# Design review: a minibinder against a Micrococcales flavin reductase family protein

The starting design was a 74-residue minibinder that met its target, a flavin reductase family protein from Micrococcales, through the end of a helix, a long loop and three strands.

Target sequence: MTRTTVDETAAIKAAFARFPSGVAAFSAMVDFTPEALVASSFTVGVSLEPPLVMFAVQNSSTTWPRLRQAARLGVSVLAEGQEAACLQLSSKTRDRFDGVAHSVTDSGAVLIDGAVLGFECEVVSEIPAGDHAIVVLEVKSTTVNHDSEPLIYHRASFRQLAA

Starting design: QLTEEEQEILARAREIAREAREESEELLDLDISDSFFFLFVPFTIATPTEGGIVEYEFAYDLKTNELSLYPRTV

Predicted complex (target, then binder):
């Protein structure tokens, strides 16, 4: 029977898990194949002039080195009802785009159909931040799905905004 | 060397963790190496005592199935 006693790292992880977040997919065509990663660290409003957004990616990611080579990166803030797409796009074992409707822009950015928000972005900088890098992205275009509410992640669970 | 009270609190915590894992089985295929996608379920068990309320704080790791107790927050 597995038990773990207390350490400071466990307390920090538990506190971080209590922070409510949105869920965003980061996608582009790489060598004629769509690539994606999914993160709950995405935030808007890093800057308005120029318009900057950001997310944090683990240094251990094997997906990000492929995505970072793309001229443009698609960011899709996932909607309520897209829990299955979120899990598919982030799978360790499955084809991440199987059954996931998406669009490809002229620049090769990939946007997930049905998302609340879509951004076509360029990578501006990557800033070391411990075991992650903060990726700063400049927004080149926006799309809003007015009929959708965002998918929320909180305490290791997908949640909905109350009506 | 757990007291009977501590044993009961841990039994309750294990039941909460079991239910959380059952509800979250789909999350086990997530590739968490990509980002900030935490698979920790934090929870608190509060119990009354003669001196007031004692709070026990837990973090359950869905990936490893490990349950951790950490210091009571103020």
């Amino acid at each position: 029977m597995t038990r773990t006693t207390v350490d400071e790292t466990a307390a920090i992880k538990a506190a971080f898990a209590r922070f409510p977040s949105g869920v965003a997919a980061f996608s582009a065509m790489v060598d004629f194949t769509p690539e994606a990663l999914v993160a709950s660290s995405f935030t808007v409003g890093v800057s308005l002039e120029p318009p900057l957004v950001m997310f944090a990616v683990q240094n251990s990611s094997t997906t990000w080195p492929r995505l970072r080579q793309a001229a443009r990166l698609g960011v899709s803030v996932l909607a309520e009802g897209q829990e299955a797409a979120c899990l598919q796009l982030s799978s360790k074992t499955r084809d991440r785009f199987d059954g996931v409707a998406h669009s490809v822009t002229d620049s090769g950015a990939v946007l997930i159909d049905g998302a609340v928000l879509g951004f076509e972005c360029e990578v501006v900088s990557e800033i070391p931040a411990g075991d992650h890098a903060i990726v700063v992205l400049e927004v080149k275009s926006t799309t809003v799905n007015h009929d959708s509410e965002p998918l929320i992640y909180h305490r290791a669970s997908f949640r909905q905004l109350a009506a | 060397q757990l007291t009977e009270e501590e044993q009961e609190i841990l039994a309750r915590a294990r039941e909460i963790a079991r239910e959380a894992r059952e509800e979250s089985e789909e999350l086990l295929d997530l590739d968490i190496s990509d980002s900030f996608f935490f698979l920790f379920v934090p929870f608190t068990i509060a119990t009354p005592t003669e001196g007031g309320i004692v709070e026990y704080e837990f973090a359950y790791d869905l990936k490893t199935n490990e349950l951790s107790l950490y210091p009571r927050t103020v």

At the helix end, binder D29 and D31 formed salt bridges with target R94 and R96. In the loop, binder D34 hydrogen-bonded to target S61 and T63, while binder F37 lay against target V23, V38 and Y153. The strands placed binder F40, P42 and Y70 along the alanine-rich target helix that includes A10 to R18.

All structures and effects on binding described here came from computation, not experiment. Each mutant was made from the best binder so far, called the parent.

## 1. F36Y

Following F36Y, the complex was predicted to be more stable. Binder residue 36 kept its contact with target H132, exchanged packing on S41 for A39 and Q58, and paired its backbone with target V38 and S40. The new hydroxyl had no evident partner, so the benefit may have come from reseating the loop. F36Y was carried forward.

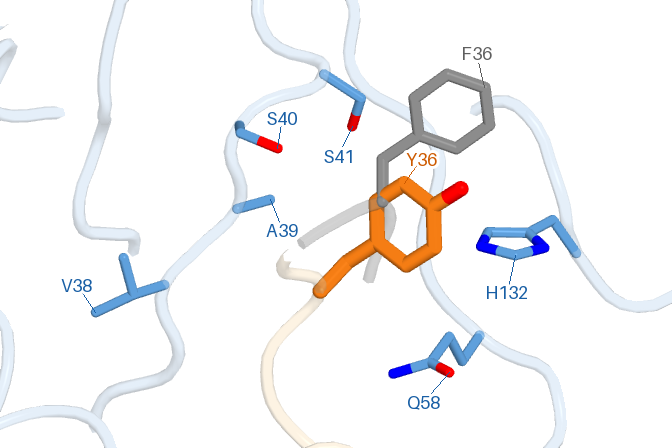
F36Y, with the old side chain gray, the new one orange, and target residues including V38, S40, Q58 and H132 blue. The close-ups each come from a single predicted structure, whose polar contacts are dashed; a bond that most other predictions lack is treated as absent in the text.

## 2. F37A

After F37A, the binder was expected to bind much more loosely. The phenylalanine had packed against target V23, V38, C86 and Y153, and the mutant could not be placed reliably. A methyl group was probably too small to cover this largely nonpolar patch.

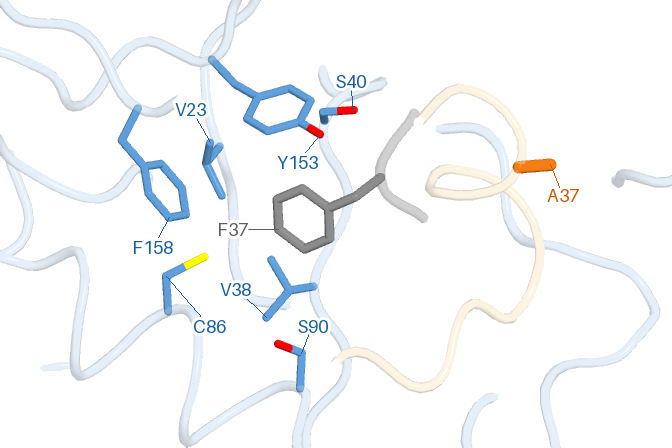
F37A, overlaid on the parent's pose, near target V23, V38, C86 and Y153.

## 3. D34N

For the binder carrying D34N, predicted association was strongly disfavored relative to the parent. The aspartate had hydrogen-bonded to target S61, T62 and T63 and formed a salt bridge with R96. Asparagine, similar in size but neutral, gave no dependable binding mode, suggesting that the charge mattered.

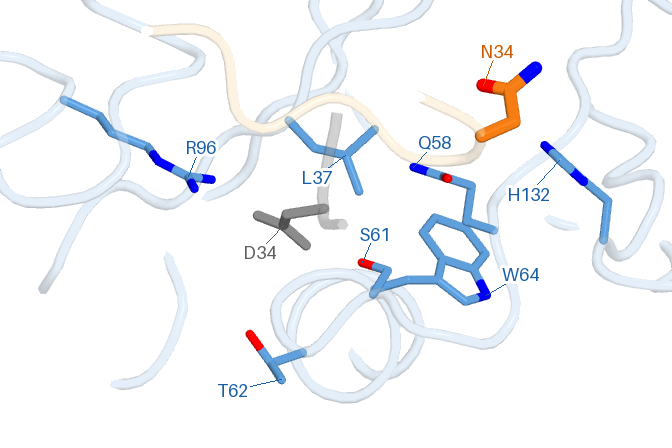
D34N, overlaid on the parent's pose, near target S61, T62 and R96.

## 4. S24W, D31Q, P42Y

Against S24W, D31Q and P42Y, the parent remained by far the better predicted binder. Binder S24 had hydrogen-bonded to the target A156 backbone, D31 had paired with target R96, and P42 had nestled against target A14, A17, R18 and R155. The mutant's placement was uncertain, and either lost charge or added bulk could have been responsible.

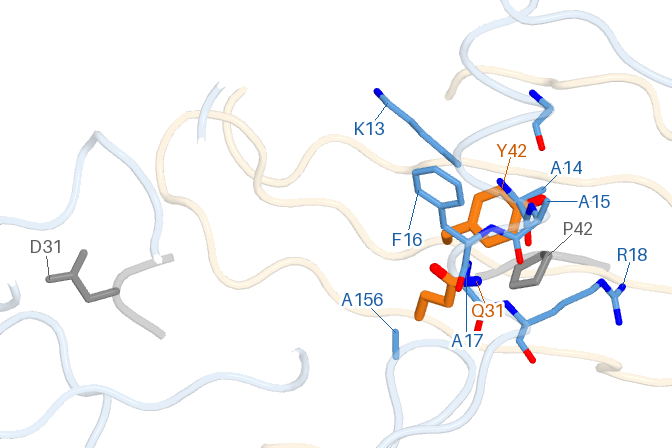
D31Q and P42Y, overlaid on the parent's pose, with target A14, A17 and R18.

## 5. L27Y, D34W, S35W

Following L27Y, D34W and S35W, the modelled complex was much less stable, with no well-defined arrangement. Binder L27 had touched target A156 and F158, and binder S35 had fitted against target V38 and S90. Adjacent tryptophans may have crowded the loop, besides removing the salt bridge from binder D34.

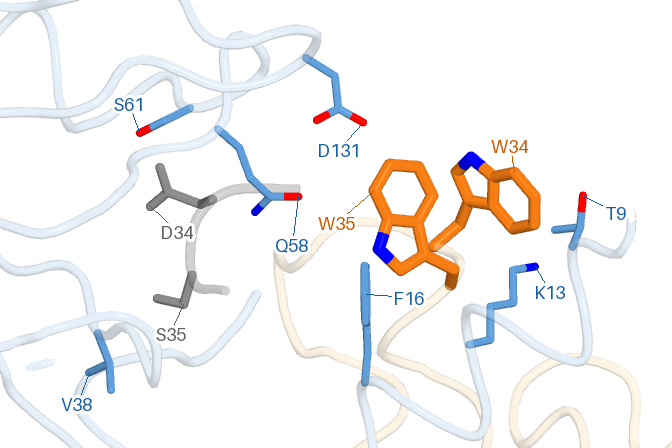
D34W and S35W, overlaid on the parent's pose, with target V38, Q58 and S61.

## 6. T73V

After T73V, the binder was expected to bind more loosely. Neither side chain at this third-strand position made a lasting target contact. Elsewhere, binder S35 lost packing on target V38 and S90, but the contacts did not explain how the mutation acted.

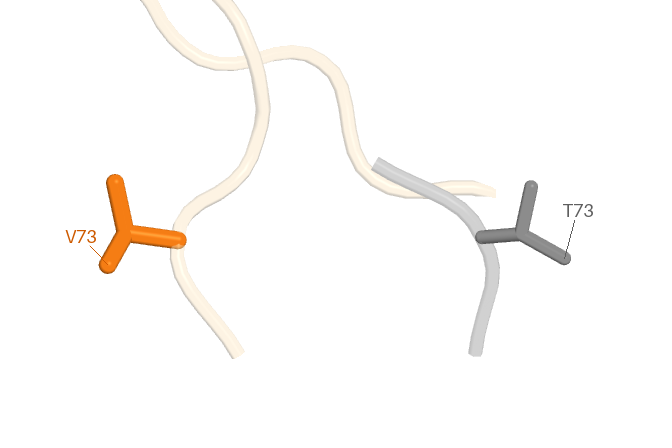
T73V, with the parent overlaid on the mutant's pose and no target residue close enough to draw.

## 7. F40I

With F40I, computed association was disfavored relative to the parent. The first-strand isoleucine kept the contact with target K13 and added A17, but binder S33 lost its backbone hydrogen bonds to target S60 and S61. Losses elsewhere may have outweighed the local gain.

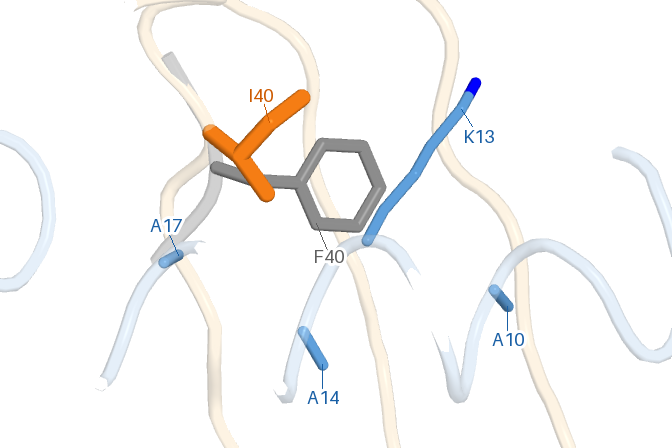
F40I beside target A10, K13, A14 and A17.

## 8. D31E

D31E left the parent the far better predicted binder. Glutamate preserved the contacts with target S90, K92 and R96 and added hydrogen bonds to T62 and T63. However, binder S33 and D34 both lost bonds to target S61, so the longer side chain may have disturbed its neighbors.

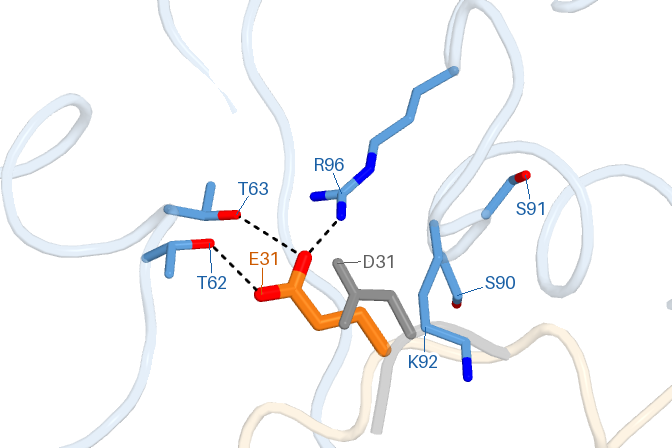
D31E among target T62, T63, S90, K92 and R96.

## 9. L28F, D34P, F37H, F38I

Following L28F, D34P, F37H and F38I, the complex was predicted to be far less stable and had no reliable geometry. Binder L28 had only grazed target K92, while binder F38 had packed against target K13, F16 and A17. Losing both the D34 charge and the F37 phenyl ring from the binder was a plausible cause, though neither was isolated here.

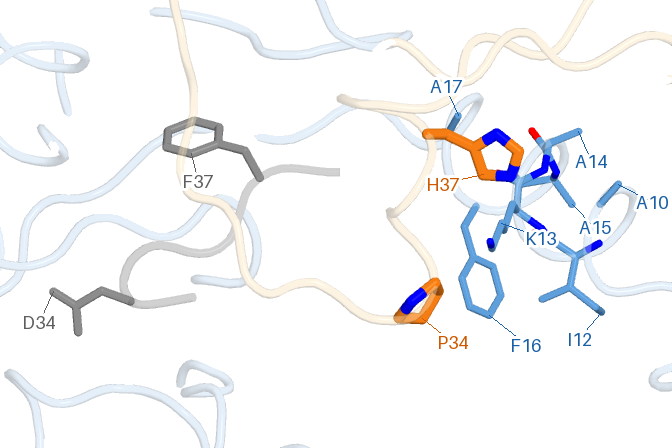
D34P and F37H, overlaid on the parent's pose, with target K13, F16 and A17.

## 10. L30T, D34H, Y70F

After L30T, D34H and Y70F, much looser binding was expected, and no convincing pose emerged. Binder L30 had rested on target L87, and binder Y70 on target A10, A11 and A14. Removing the acid at binder position 34 may again have been enough.

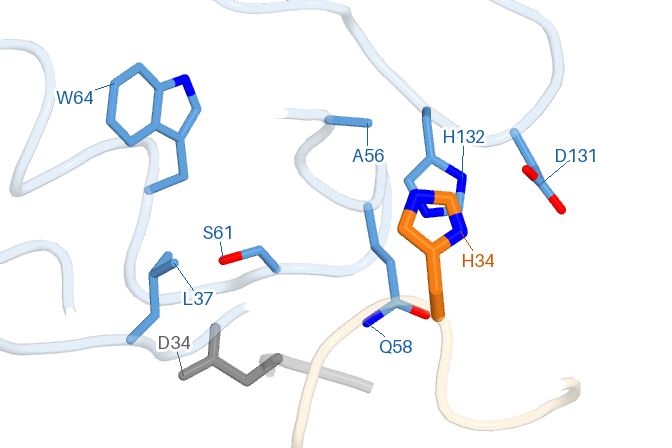
D34H, overlaid on the parent's pose, near target L37, Q58 and S61.

## 11. F37Y, F38M, E55L

For the binder carrying F37Y, F38M and E55L, modelled association was less favorable than for the parent. Binder residue 37 left the patch around target V23 for F16, while residue 38 moved from the target helix to S40 and Y153. Binder position 55 made no persistent contact in either form. Binder S33 also lost its bonds to target S60 and S61, and no single mutation could be blamed.

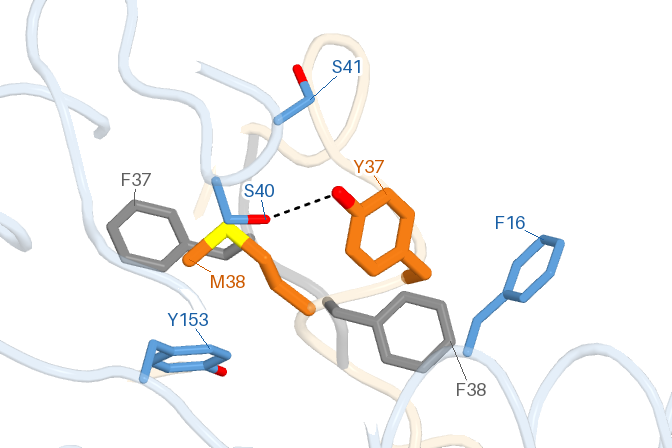
F37Y and F38M, with the parent overlaid on the mutant's pose, near target F16, S40 and Y153.

## 12. L27Y, Y36M, L62E

Set against L27Y, Y36M and L62E, the parent was predicted to bind far better. Binder Y36 had packed against target A39, Q58 and H132, whereas binder L62 had only brushed target A156. The mutant found no clear seat, perhaps through losing the Y36 ring, although the other mutations could have contributed.

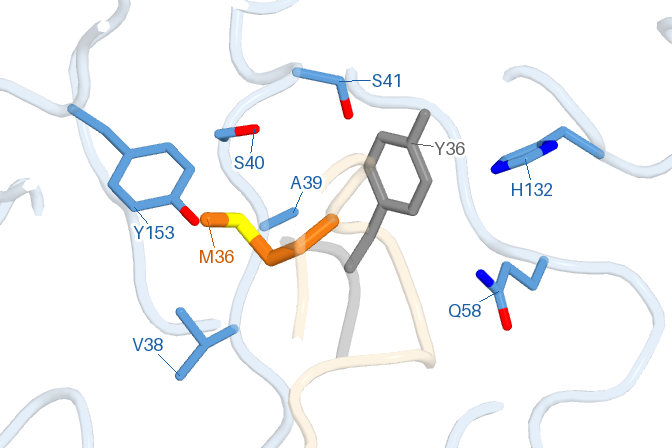
Y36M beside target A39, S40, Q58 and H132.

## 13. S33A, F38M, F40I, P71E

Following S33A, F38M, F40I and P71E, the computed complex was more stable, and the pose shifted. Binder residue 33 traded backbone bonds to target S60 and S61 for bonds to V38 and Q58, and packed against target L37. Binder M38 left the target helix for S40 and Y153, and binder I40 added target A17. Where proline had made no lasting contact, binder E71 formed a salt bridge with target R3 and a hydrogen bond to T5.

In this pose, binder D34 bonded to target S40 and S41, and binder F37 lay on target F16. F40I alone and F38M in another combination had fared worse, which pointed toward S33A, P71E or a joint effect. All four were carried forward.

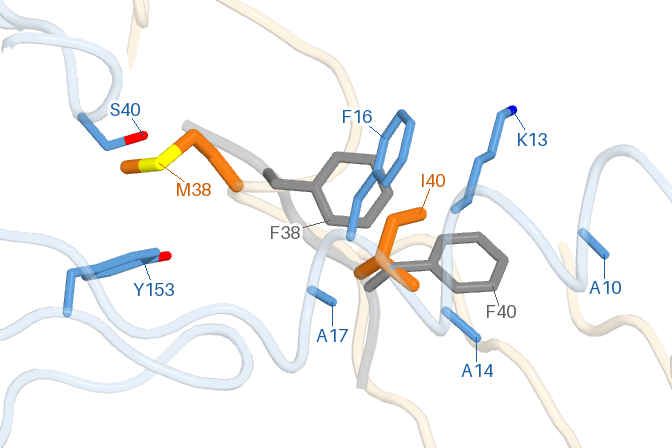
F38M and F40I with target K13, A17, S40 and Y153.

## 14. D29Y, I32Y, P42N, Y70H

After D29Y, I32Y, P42N and Y70H, the binder was expected to bind far more loosely than the new parent, and its position was unresolved. Binder D29 had engaged target S91, T93 and R94, while binder P42 and Y70 had covered the target helix. Removing a salt bridge and setting more polar residues against alanines could both have hurt.

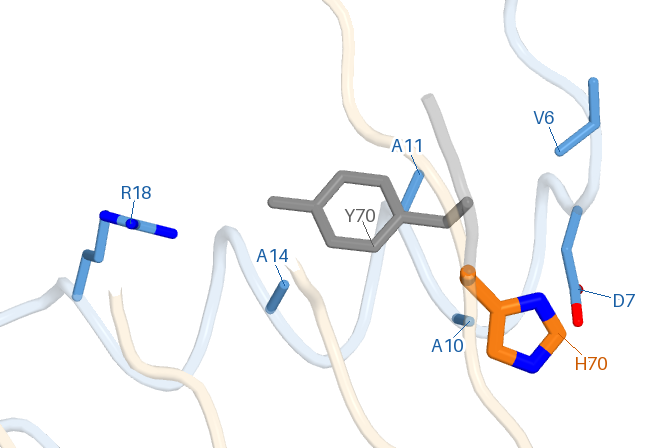
Y70H, overlaid on the parent's pose, near target D7, A10, A11 and A14.

## 15. L27Y, D34N, I40V, E71H

For the binder carrying L27Y, D34N, I40V and E71H, predicted association was strongly disfavored. Binder Y27 found packing on target L87, Y153 and F158, and binder V40 kept its predecessor's contacts. However, binder N34 lost the hydrogen bonds to target S41, and H71 lost the salt bridge to target R3. Backbone pairing with target T4 and V6 also disappeared, suggesting that the third strand had loosened.

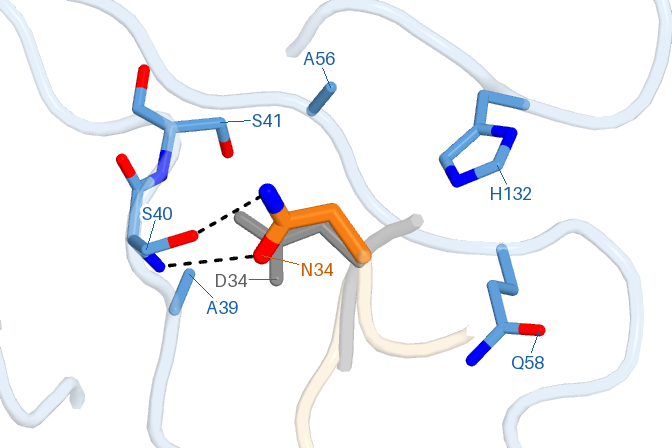
D34N beside target A39, S40, S41 and A56.

## 16. D31Q, A33S, F37L, Y70R

Compared with D31Q, A33S, F37L and Y70R, the parent stayed much the better modelled binder. The mutant had no trustworthy pose. It lacked the acid that paired with target R96 and the rings that lay on target F16 and the helix alanines, but these effects could not be separated.

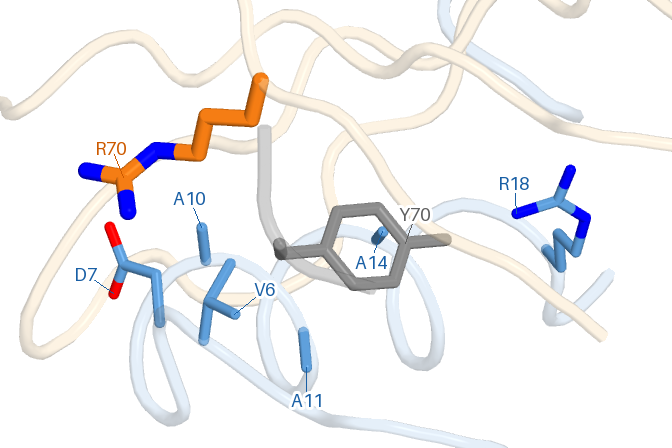
Y70R, overlaid on the parent's pose, near target D7, A10, A11 and A14.

## 17. D31E, D34H, M38L

Following D31E, D34H and M38L, the complex was predicted to be less stable. Binder E31 kept the aspartate's contacts, but H34 lost the hydrogen bonds to target S41, and binder L38 held target Y153 without reaching S40. Either loss may have contributed.

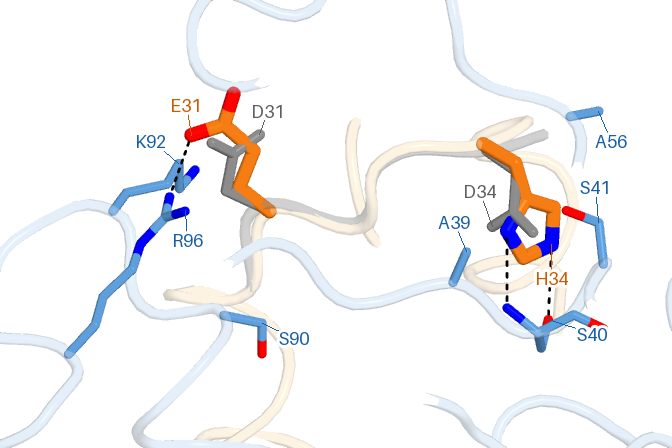
D34H and D31E with target S40, S41, K92 and R96.

## 18. L30A, I32F, R72I

After L30A, I32F and R72I, the binder was expected to bind tighter. Binder A30 gave up target L87, which binder L27 picked up. Binder residue 32 exchanged a backbone bond to target Q58 for packing on V38 and S90. Binder I72 kept the backbone pairing with target T4 and added packing on V6. Extra nonpolar contact was a plausible reason, though no mutation was tested alone. All three were carried forward.

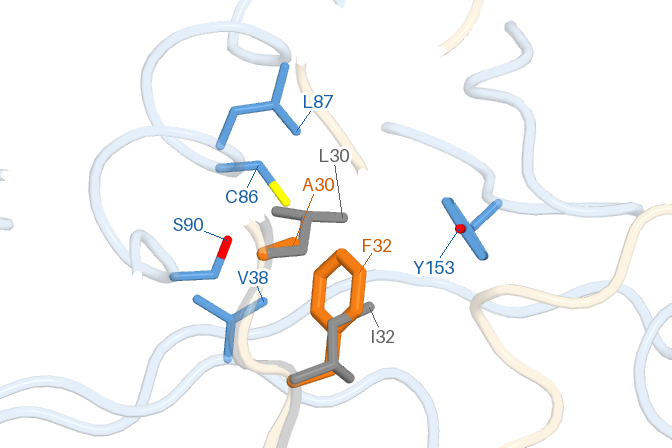
I32F and L30A with target V38, L87 and S90.

## 19. P42T

With P42T, computed association was strongly disfavored relative to the parent, and no reliable complex emerged. The proline had fitted against target A14, A17, R18 and R155. Its compact, rigid ring probably supplied both packing and backbone shape, consistent with the earlier tyrosine and asparagine mutants.

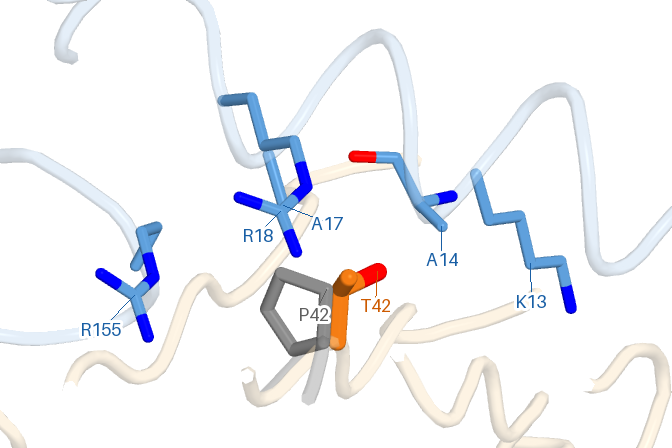
P42T, overlaid on the parent's pose, near target A14, A17, R18 and R155.

## The best design

Mutant 18 was the best overall, combining L30A, I32F, S33A, F36Y, F38M, F40I, P71E and R72I. Its interface was modelled with confidence, and its predicted binding was far better than that of the starting design.

Final sequence: QLTEEEQEILARAREIAREAREESEELLDADFADSYFMLIVPFTIATPTEGGIVEYEFAYDLKTNELSLYEITV

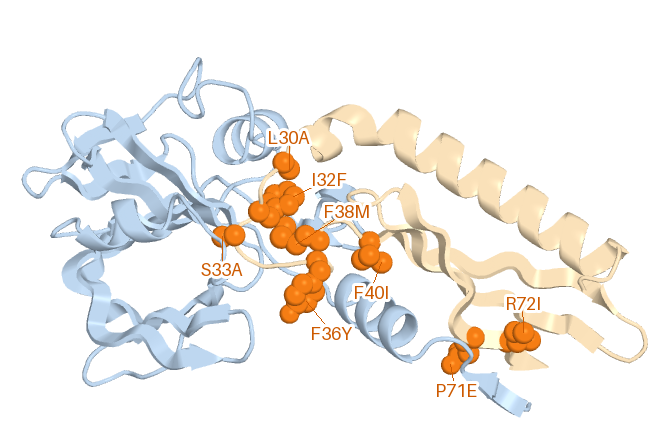
The final complex, with the target pale blue, the binder pale orange and side chains that differ from the start as orange spheres.

## What this target wants from a binder

The predictions favored aspartates at binder positions 29 and 31, facing target R94 and R96, and at 34, whose final partners were target S40 and S41. They also favored binder Y36 against target H132, F37 on nonpolar surface and P42 against the target helix. Single mutations supported the choices at 31, 34, 36, 37 and 42, although only P42 was tested alone after the pose shifted.

On evidence from combinations only, the predictions favored an aromatic residue at binder position 32, alanine at 33 and methionine at 38. Along the target's N-terminal segment, they favored backbone pairing supported by binder Y70, an acid at 71 for target R3, and a nonpolar residue at 72 for target V6.

They argued against lengthening binder D31, neutralizing D34, shrinking F37 or replacing P42. Added local contacts were a poor guide by themselves, since D31E and F40I each gained some as single mutations yet weakened predicted binding.